The site on this target, the RNA-binding PUA-like domain-containing protein of rRNA small subunit methyltransferase F from DPANN group archaea, posed a mixed chemical problem. Its strands presented aliphatic and aromatic side chains alongside charged residues and exposed backbone groups. A binder had to cover the greasy surface without stranding the polar groups that it cut off from water.

Target sequence: MGSMMQSLKILNKKEIKKISALLKRQFGFEKSLGYVFLMNNKSRIFLITGAISGIDMANLRINSLGLYFGEISSSQIRLSIEGSQLIGKDSKNIIELDEKEAKEWLGGIDISKKIDSRGFVLLRHKRDFLGCGKAVDNKILNYVPKNRRLRASS

The starting binder was a 121-residue nanobody: QVQLQESGGGVVGPGGSLRLACAFSGRTSSLNRIAWFRQTPGEERDFVAAINLRDGSTSYGDFVEGRFTITRDNAKNTVNLQMNFLKPEDTADYYCAALELSGPYHLFVYWGQGTQVTVSS

Modelled complex:
């Protein structure tokens, strides 16, 4: 029976400071995030409290959704789509995508684009942050999760 | 499908003690943790304490500084928060929350109604 050995840890101030250091180093993001941070045994980070839209959490006492923020690997953080949206406007290391590139990106395709950056970058089309990619050579590697990809219309 | 009911709030003088209780019911077999949060008007909720429902391990917010203890009564599906040496800064609405990690990317949080703690001179 494939039971997940789930470990969900609520992070203390020291652990949150380590994440903030990654956000500063990788994305130039220096603002304080006023959330409770949780991390599972796969180093996935979730945020709770203070809904993105400012929704009053007391009025949602039946169900609410924790924000999947990103995943830590090899002393780097790769942000989710929602994580990029949360911090993007206060960040650096942003790559603009045109309409065609944005569609390809959301469809799960790596972007062929010459850029000076290496490592994780934030992707934006117009005002919309579309997640986090890894710049390698003349490509930005796609990390859009399979279940979040746009599909061909029929 | 998960219901939480807090109780035990009230008014106490500085240095006093209160014991909060969170009764949880419904579809509880998939819950990972029960946690307490607190909130003052105009602010986001702060983490107070949590207990893992499987192994009993506990964690606390930094401001607790050893003053609070979270425990579980398995027979009653109740989690208690013993709060000692209360300070005026501890005045807040206290909320119980149940946490359920569903798959690799989803965290569900079920909130109770809250119970008011007031620490006044």
């Amino acid at each position: 029976m494939g039971s997940m050995m789930q470990s969900l840890k609520i992070l203390n101030k020291k652990e949150i400071k380590k994440i903030s250091a990654l956000l500063k180093r990788q994305f130039g993001f220096e603002k304080s995030l006023g959330y409770v941070f949780l991390m599972n045994n796969k180093s996935r980070i979730f945020l709770i409290t203070g809904a993105i839209s400012g929704i009053d959490m007391a009025n949602l006492r039946i169900n609410s959704l924790g924000l999947y923020f990103g995943e830590i690997s090899s002393s780097q953080i790769r942000l989710s789509i929602e994580g990029s949206q949360l911090i993007g406007k206060d960040s650096k290391n942003i790559i603009e995508l045109d309409e065609k590139e944005a569609k390809e990106w959301l469809g799960g395709i790596d972007i062929s684009k010459k850029i000076d950056s290496r490592g994780f970058v934030l992707l934006r089309h117009k005002r919309d942050f579309l997640g986090c990619g890894k710049a390698v050579d003349n490509k930005i590697l796609n990390y859009v999760p399979k279940n979040r990809r746009l599909r061909a219309s029929s | 499908q998960v219901q939480l009911q807090e109780s035990g709030g009230g008014v106490v003088g500085p240095g006093g003690s209160l014991r909060l209780a969170c009764a949880f019911s419904g579809r509880t077999s998939s819950l990972n943790r029960i946690a307490w949060f607190r909130q003052t008007p105009g602010e986001e909720r702060d983490f107070v304490a949590a207990i893992n429902l499987r192994d009993g391990s506990t964690s606390y917010g930094d401001f607790v500084e050893g003053r609070f203890t979270i425990t579980r009564d398995n027979a009653k599906n109740t989690v208690n928060l013993q709060m000692n040496f209360l300070k005026p800064e501890d005045t807040a609405d206290y909320y119980c929350a149940a946490l359920e990690l569903s798959g690799p990317y989803h965290l569900f949080v079920y909130w109770g109604q809250g119970t008011q703690v007031t620490v006044s001179s």

All structures here were predicted, and the binding outcomes were computed from them rather than measured. Numbering runs sequentially along each chain and follows no antibody scheme. Each mutant was made from the running best, and every replacement was in the binder.

The Phe108Asn mutant was predicted to bind more strongly than the starting design. In CDR3, the phenylalanine had rested against target Leu65, whereas asparagine only grazed target Ser64 and Leu65. Nearby, the backbone of binder Pro104 gained a hydrogen bond to target Arg44, so shedding the ring may have let the loop settle better. Asn108 was carried forward.

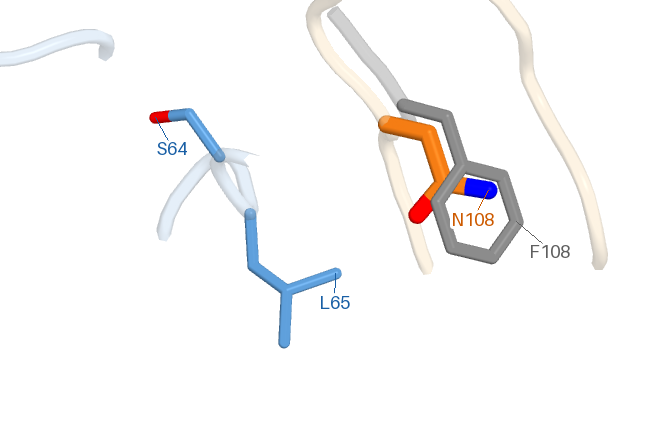
Phe108Asn beside target Ser64 and Leu65, with the old side chain in gray, the new one in orange and target residues in blue. The close-ups each come from a single predicted structure, whose polar contacts are dashed; the text follows the consensus of the predictions, so the two can differ.

The computed consequence of Pro104Tyr was weakened binding. The hydrogen bond from this CDR3 position to target Arg44 gave way to a glancing contact with target Ile10. The binder shifted, its Arg33 stopped packing against target Leu8, and its Leu107 and Val109 lost their backbone bonds to target Gly66 and Ser64. Proline's rigidity probably helped keep the loop in register, and it was retained.

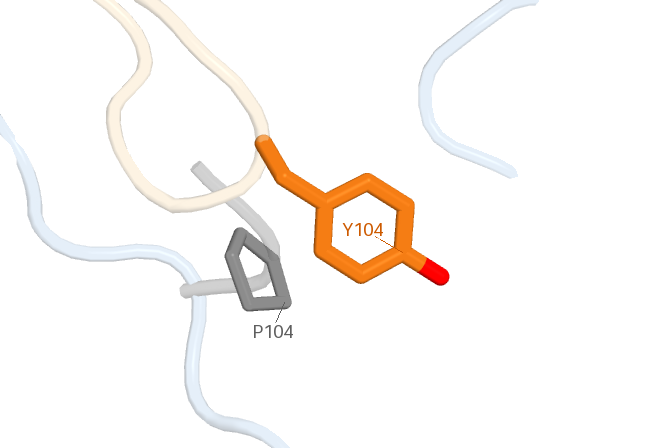
Pro104Tyr, with the old binder laid onto the new pose and no target residue near enough to draw.

On the prediction, Val109His made binding far weaker. This CDR3 valine had lain against target Ile48 while pairing its backbone with target Ser64, and the mutant could not be placed reliably on the target. A larger, more polar ring may not have fitted where the chains ran so close together. Valine stayed.

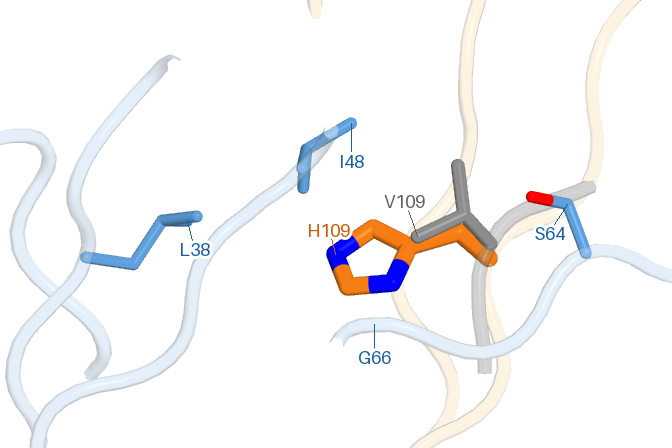
Val109His laid onto the earlier pose, with target Leu38, Ile48, Ser64 and Gly66.

Given Arg54Gly, the mutant was expected to roughly equal the running best in binding. The CDR2 arginine had leaned on target Met5, and glycine made no lasting contact. That interaction was apparently dispensable, but the replacement brought no clear gain and the running best stood.

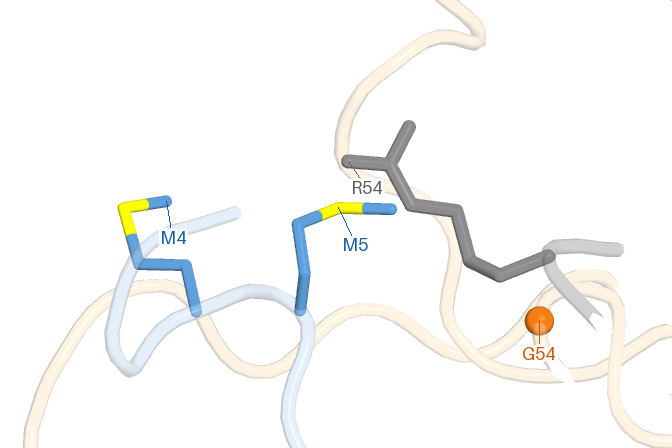
Arg54Gly near target Met4 and Met5.

The Tyr105Phe/Leu107Ile mutant was predicted to bind more weakly than the running best. In CDR3, Phe105 kept tyrosine's contacts with target Arg44 and Tyr68. Ile107 kept the backbone bond to target Gly66, but its packing moved from target Phe46, Ile48 and Gly66 to Leu8, Leu38 and Phe46. Although contacts formed elsewhere, binder Asn32 lost its hydrogen bond to target Gln6, and binder Leu101 left target Phe46. Either replacement could have been responsible, and both were dropped.

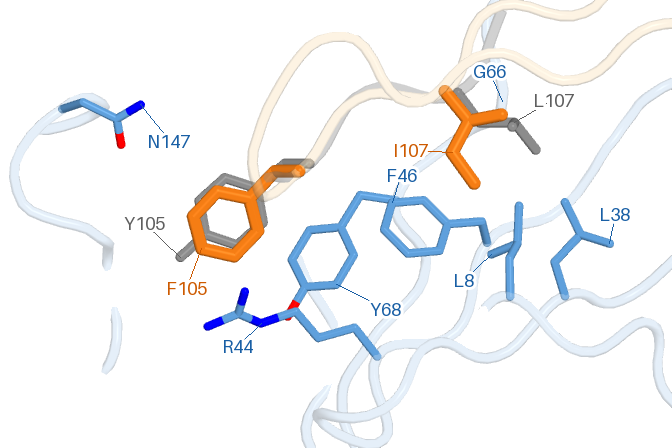
Tyr105Phe/Leu107Ile among target Leu8, Leu38, Arg44, Phe46, Gly66 and Tyr68.

The modelled consequence of Leu99Tyr/Val109Leu was greatly weakened binding. The original CDR3 residues had covered target Leu8 and Ile48, respectively, and no trustworthy complex emerged once both were enlarged. Crowding was a plausible cause, though it could not be assigned to either position. Neither replacement was kept.

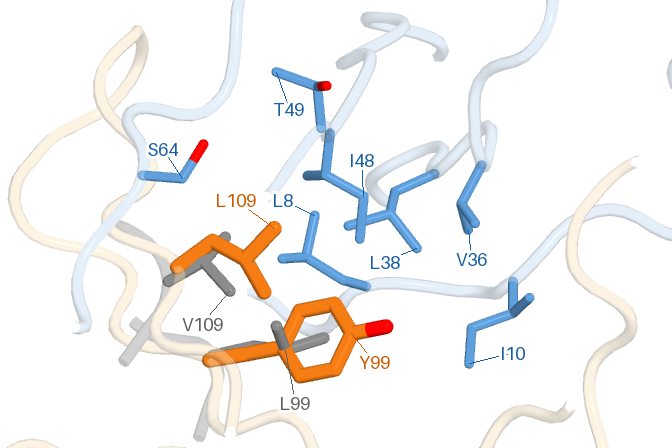
Leu99Tyr/Val109Leu with target Leu8, Ile10, Val36, Leu38, Ile48 and Ser64.

As predicted by the model, Pro104Ile made binding weaker. Where proline had supported a backbone bond to target Arg44, isoleucine left the binder's placement uncertain. Together with the tyrosine result, this suggested that hydrophobic bulk could not substitute for proline's constraint on the backbone, and proline remained.

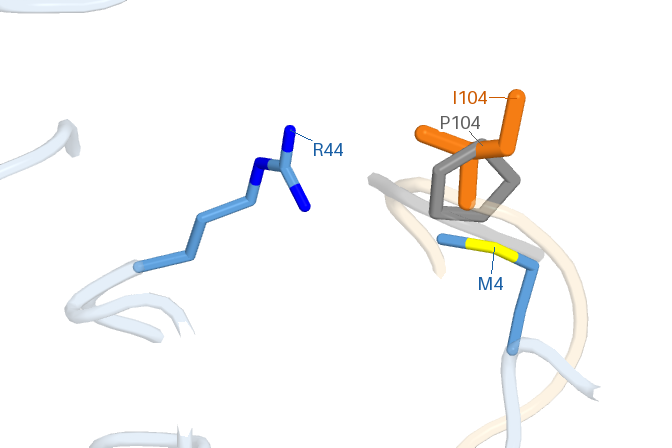
Pro104Ile near target Met4 and Arg44.

Given Arg33Met/Arg54Gly, the mutant was expected to far surpass the running best in binding. In CDR1, Arg33 had touched target Leu8 and hydrogen-bonded to its backbone, while methionine lay across both target Leu8 and Ile10. Binder Asn52 now bonded to that backbone instead, and binder Trp111 lost contact with target Ile48. Gly54 again gave up the contact with target Met5. Since Arg54Gly alone had been neutral, the gain most likely came from Met33, a flexible, uncharged side chain on an aliphatic patch. Both replacements were carried forward.

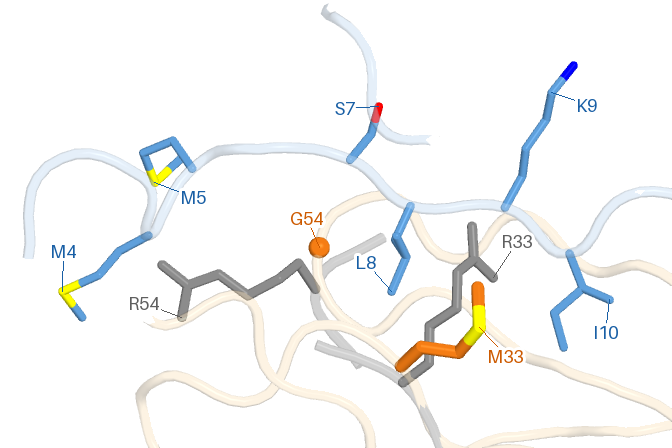
Arg33Met/Arg54Gly alongside target Met5, Ser7, Leu8, Lys9 and Ile10.

The Tyr105Trp mutant was predicted to bind on par with the running best. Tryptophan preserved tyrosine's contacts with target Arg44, Tyr68 and Pro145, though not with Asn147. This surface seemed to accept a larger aromatic ring without rewarding it, so tyrosine stayed.

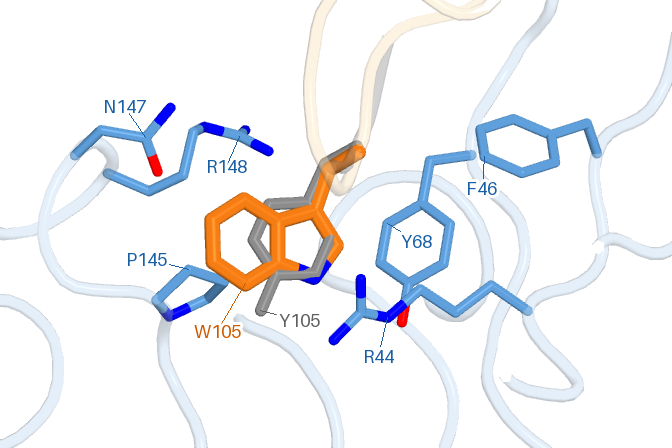
Tyr105Trp with target Arg44, Tyr68, Pro145 and Asn147.

The computed consequence of Ser30Asn/Gly103Leu was essentially preserved binding. Position 30 in CDR1 had no persistent contact before or after, and in CDR3 leucine lost glycine's faint touch on target Gln6. Both positions appeared peripheral, and neither replacement was adopted.

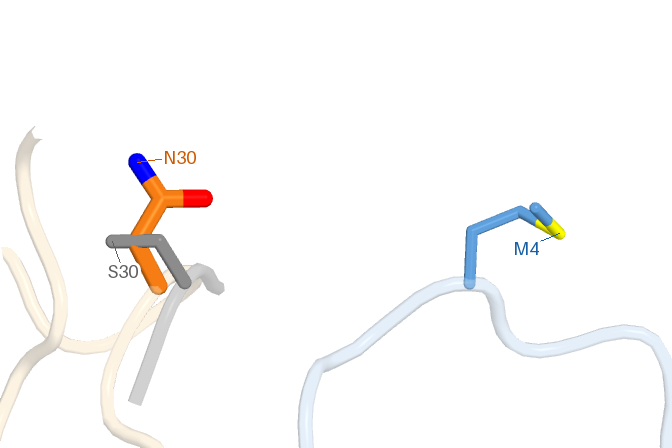
Ser30Asn near target Met4.

On the prediction, Asn32Val/Val109Ser made binding weaker. In CDR1, Val32 traded a hydrogen bond to the backbone of target Gln6 for contact with target Leu8. Ser109 merely skimmed target Asn63, Ser64 and Leu65, without valine's hold on target Ile48 or its backbone pairing. Binder Arg45 also parted from target Ile52. Both replacements removed plausible anchors, so their effects could not be separated, and the pair was discarded.

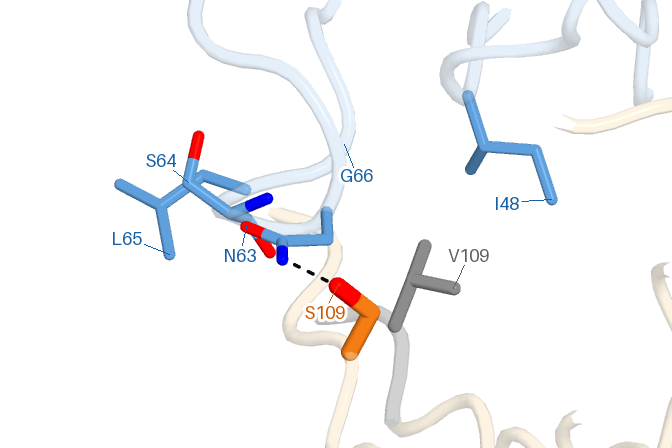
Val109Ser with target Ile48, Asn63, Ser64, Leu65 and Gly66.

Given Leu101Tyr, the mutant was expected to fall short of the running best in binding. This CDR3 tyrosine retained leucine's contacts with target Gln6, Leu8 and Phe46 and added a hydrogen bond to target Asn40. The contacts did not explain the loss, a reminder that an extra hydrogen bond need not be a net gain. Leucine was kept.

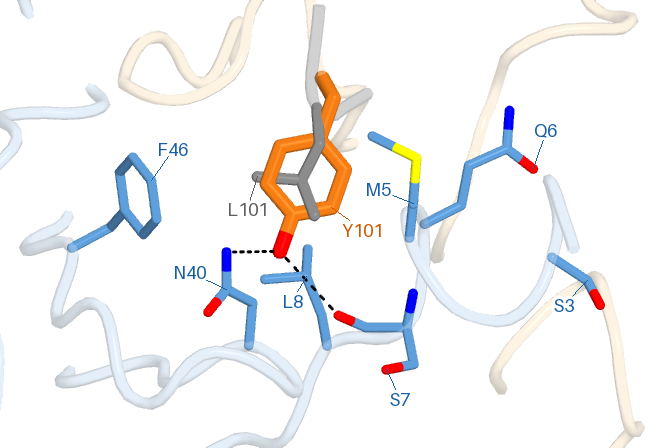
Leu101Tyr among target Gln6, Leu8, Asn40 and Phe46.

The Asn52Leu mutant was predicted to bind about as well as the running best. In CDR2, the hydrogen bond to the backbone of target Leu8 became a nonpolar contact with the same residue, and binder Glu44 reached target Gly34. The gains and the loss may have cancelled, and asparagine remained.

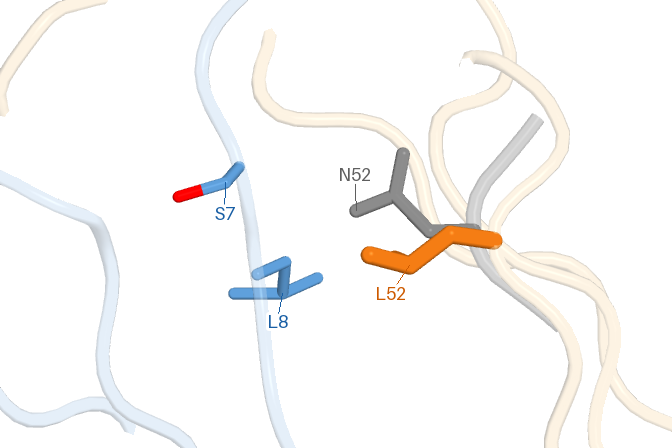
Asn52Leu beside target Ser7 and Leu8.

The modelled consequence of His106Ile was sharply weakened binding. This CDR3 histidine had only brushed target Phe46, Asn147 and Arg148, yet the mutant had no dependable docking arrangement and was set aside. A side chain branching close to the backbone might have distorted the loop between binder Tyr105 and Leu107.

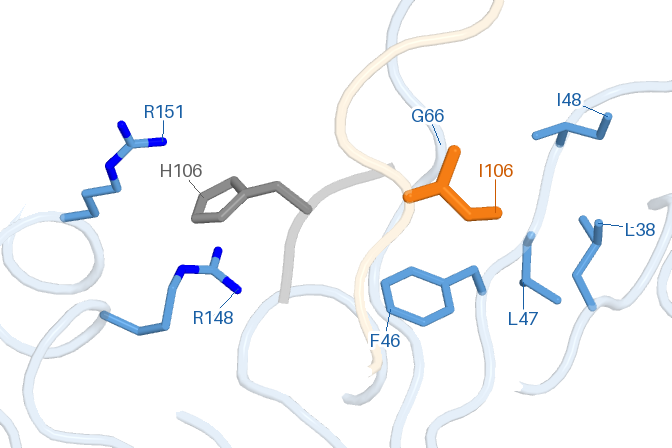
His106Ile laid onto the earlier pose, with target Phe46, Ile48, Gly66, Arg148 and Arg151.

On the prediction, His106Gly made binding stronger. Of histidine's light contacts, glycine kept only the one with target Phe46, so added packing did not account for the gain. With glycine ahead of histidine and isoleucine far behind, the position seemed to benefit from space or backbone freedom. Gly106 was carried forward.

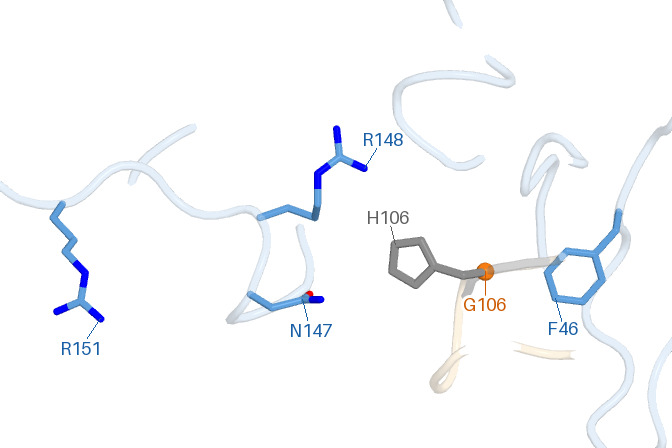
His106Gly near target Phe46, Asn147, Arg148 and Arg151.

Given Met33Ile/Tyr105Asp, the mutant was expected to bind less well than the running best. Ile33 still covered target Leu8 and Ile10, but Asp105 touched only target Tyr68, losing Arg44 and Pro145. Binder Leu99 gained contact with target Ile48, while binder Arg45 lost its backbone bond to target Gly50. The missing ring was a plausible cause, though Ile33 was never tested alone. Both replacements were dropped.

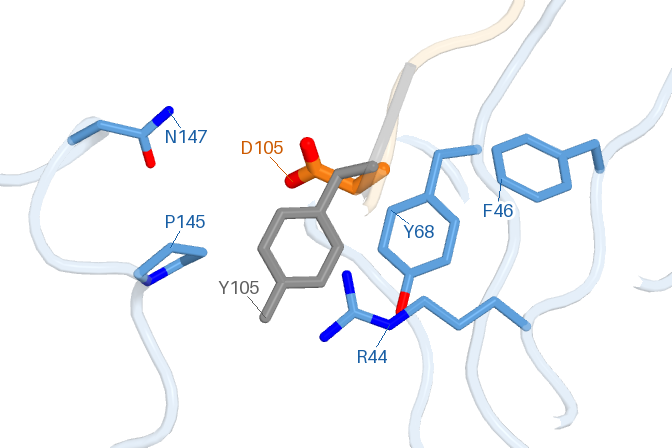
Tyr105Asp with target Arg44, Tyr68 and Pro145.

The Val109Gln mutant was predicted to show weaker binding than the running best. Glutamine sat loosely by target Ile48 and its surroundings and lost the backbone bond to target Ser64. Binder Arg45 came away from target Gly50, although binder Trp111 reached target Ile52. In line with the other mutants at this position, a compact nonpolar side chain seemed to fit best, and valine stayed.

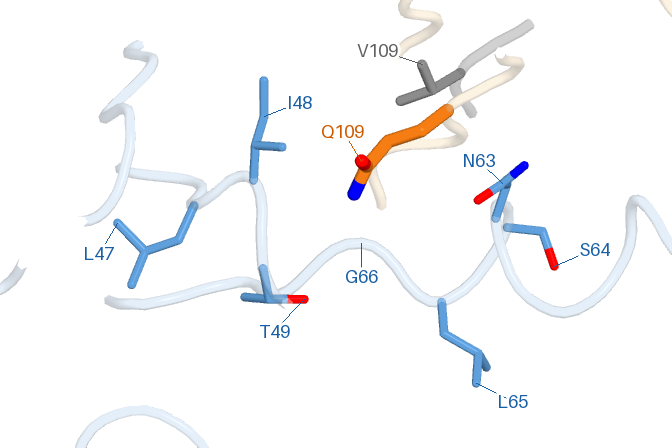
Val109Gln among target Ile48, Thr49, Asn63, Ser64 and Gly66.

The computed consequence of Met33Ala/Tyr105Arg was much weakened binding. Alanine no longer reached target Leu8 and Ile10. Arg105 kept tyrosine's packing partners but brought a positive charge close to target Arg44. Lost hydrophobic cover and repulsion could both have contributed, outweighing a new contact between binder Phe37 and target Ile48. Neither replacement was kept.

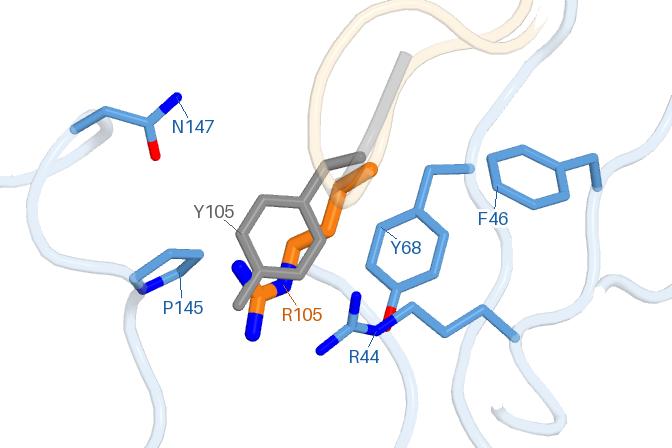
Tyr105Arg with target Arg44, Tyr68 and Pro145.

The best design overall carried Arg33Met/Arg54Gly/His106Gly/Phe108Asn. It was predicted to bind far better than the start, with moderate confidence in the modelled interface.

Final sequence: QVQLQESGGGVVGPGGSLRLACAFSGRTSSLNMIAWFRQTPGEERDFVAAINLGDGSTSYGDFVEGRFTITRDNAKNTVNLQMNFLKPEDTADYYCAALELSGPYGLNVYWGQGTQVTVSS

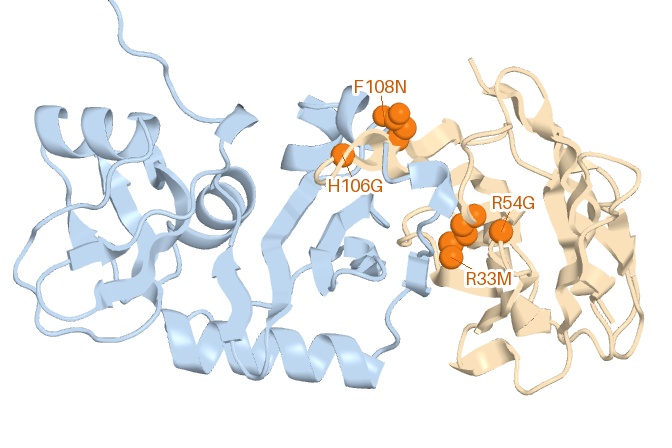
The whole final complex, with the target in pale blue, the binder in pale orange and the side chains that differ from the start as orange spheres.

Overall, the predictions favored a binder whose CDR3 paired backbone to backbone with the target, through Leu107 to target Gly66 and Val109 to target Ser64. Around that pairing they favored aliphatic side chains: valine at 109 against target Ile48, leucines at 101 and 107 against target Phe46, and methionine at 33 across target Leu8 and Ile10. Position 105 suited tyrosine or tryptophan against target Arg44, Tyr68 and Pro145. Binder Asn32 and Asn52 bonded to exposed target backbone, though leucine also served at 52. In the binder's framework, Phe37 and Phe47 covered target Val36 and Ile10, while Arg45 and Trp111 bonded to the backbone of target Gly50 and Asn63.

The predictions also favored proline at 104, glycine at 106 and asparagine at 108, probably for the loop shape they allowed. They counted against replacing Pro104, branching at 106, tyrosine at 101, and larger or polar residues at 109. On the less direct evidence of paired replacements, they also disfavored a charge at 105 and a side chain at 33 too short to reach the aliphatic patch.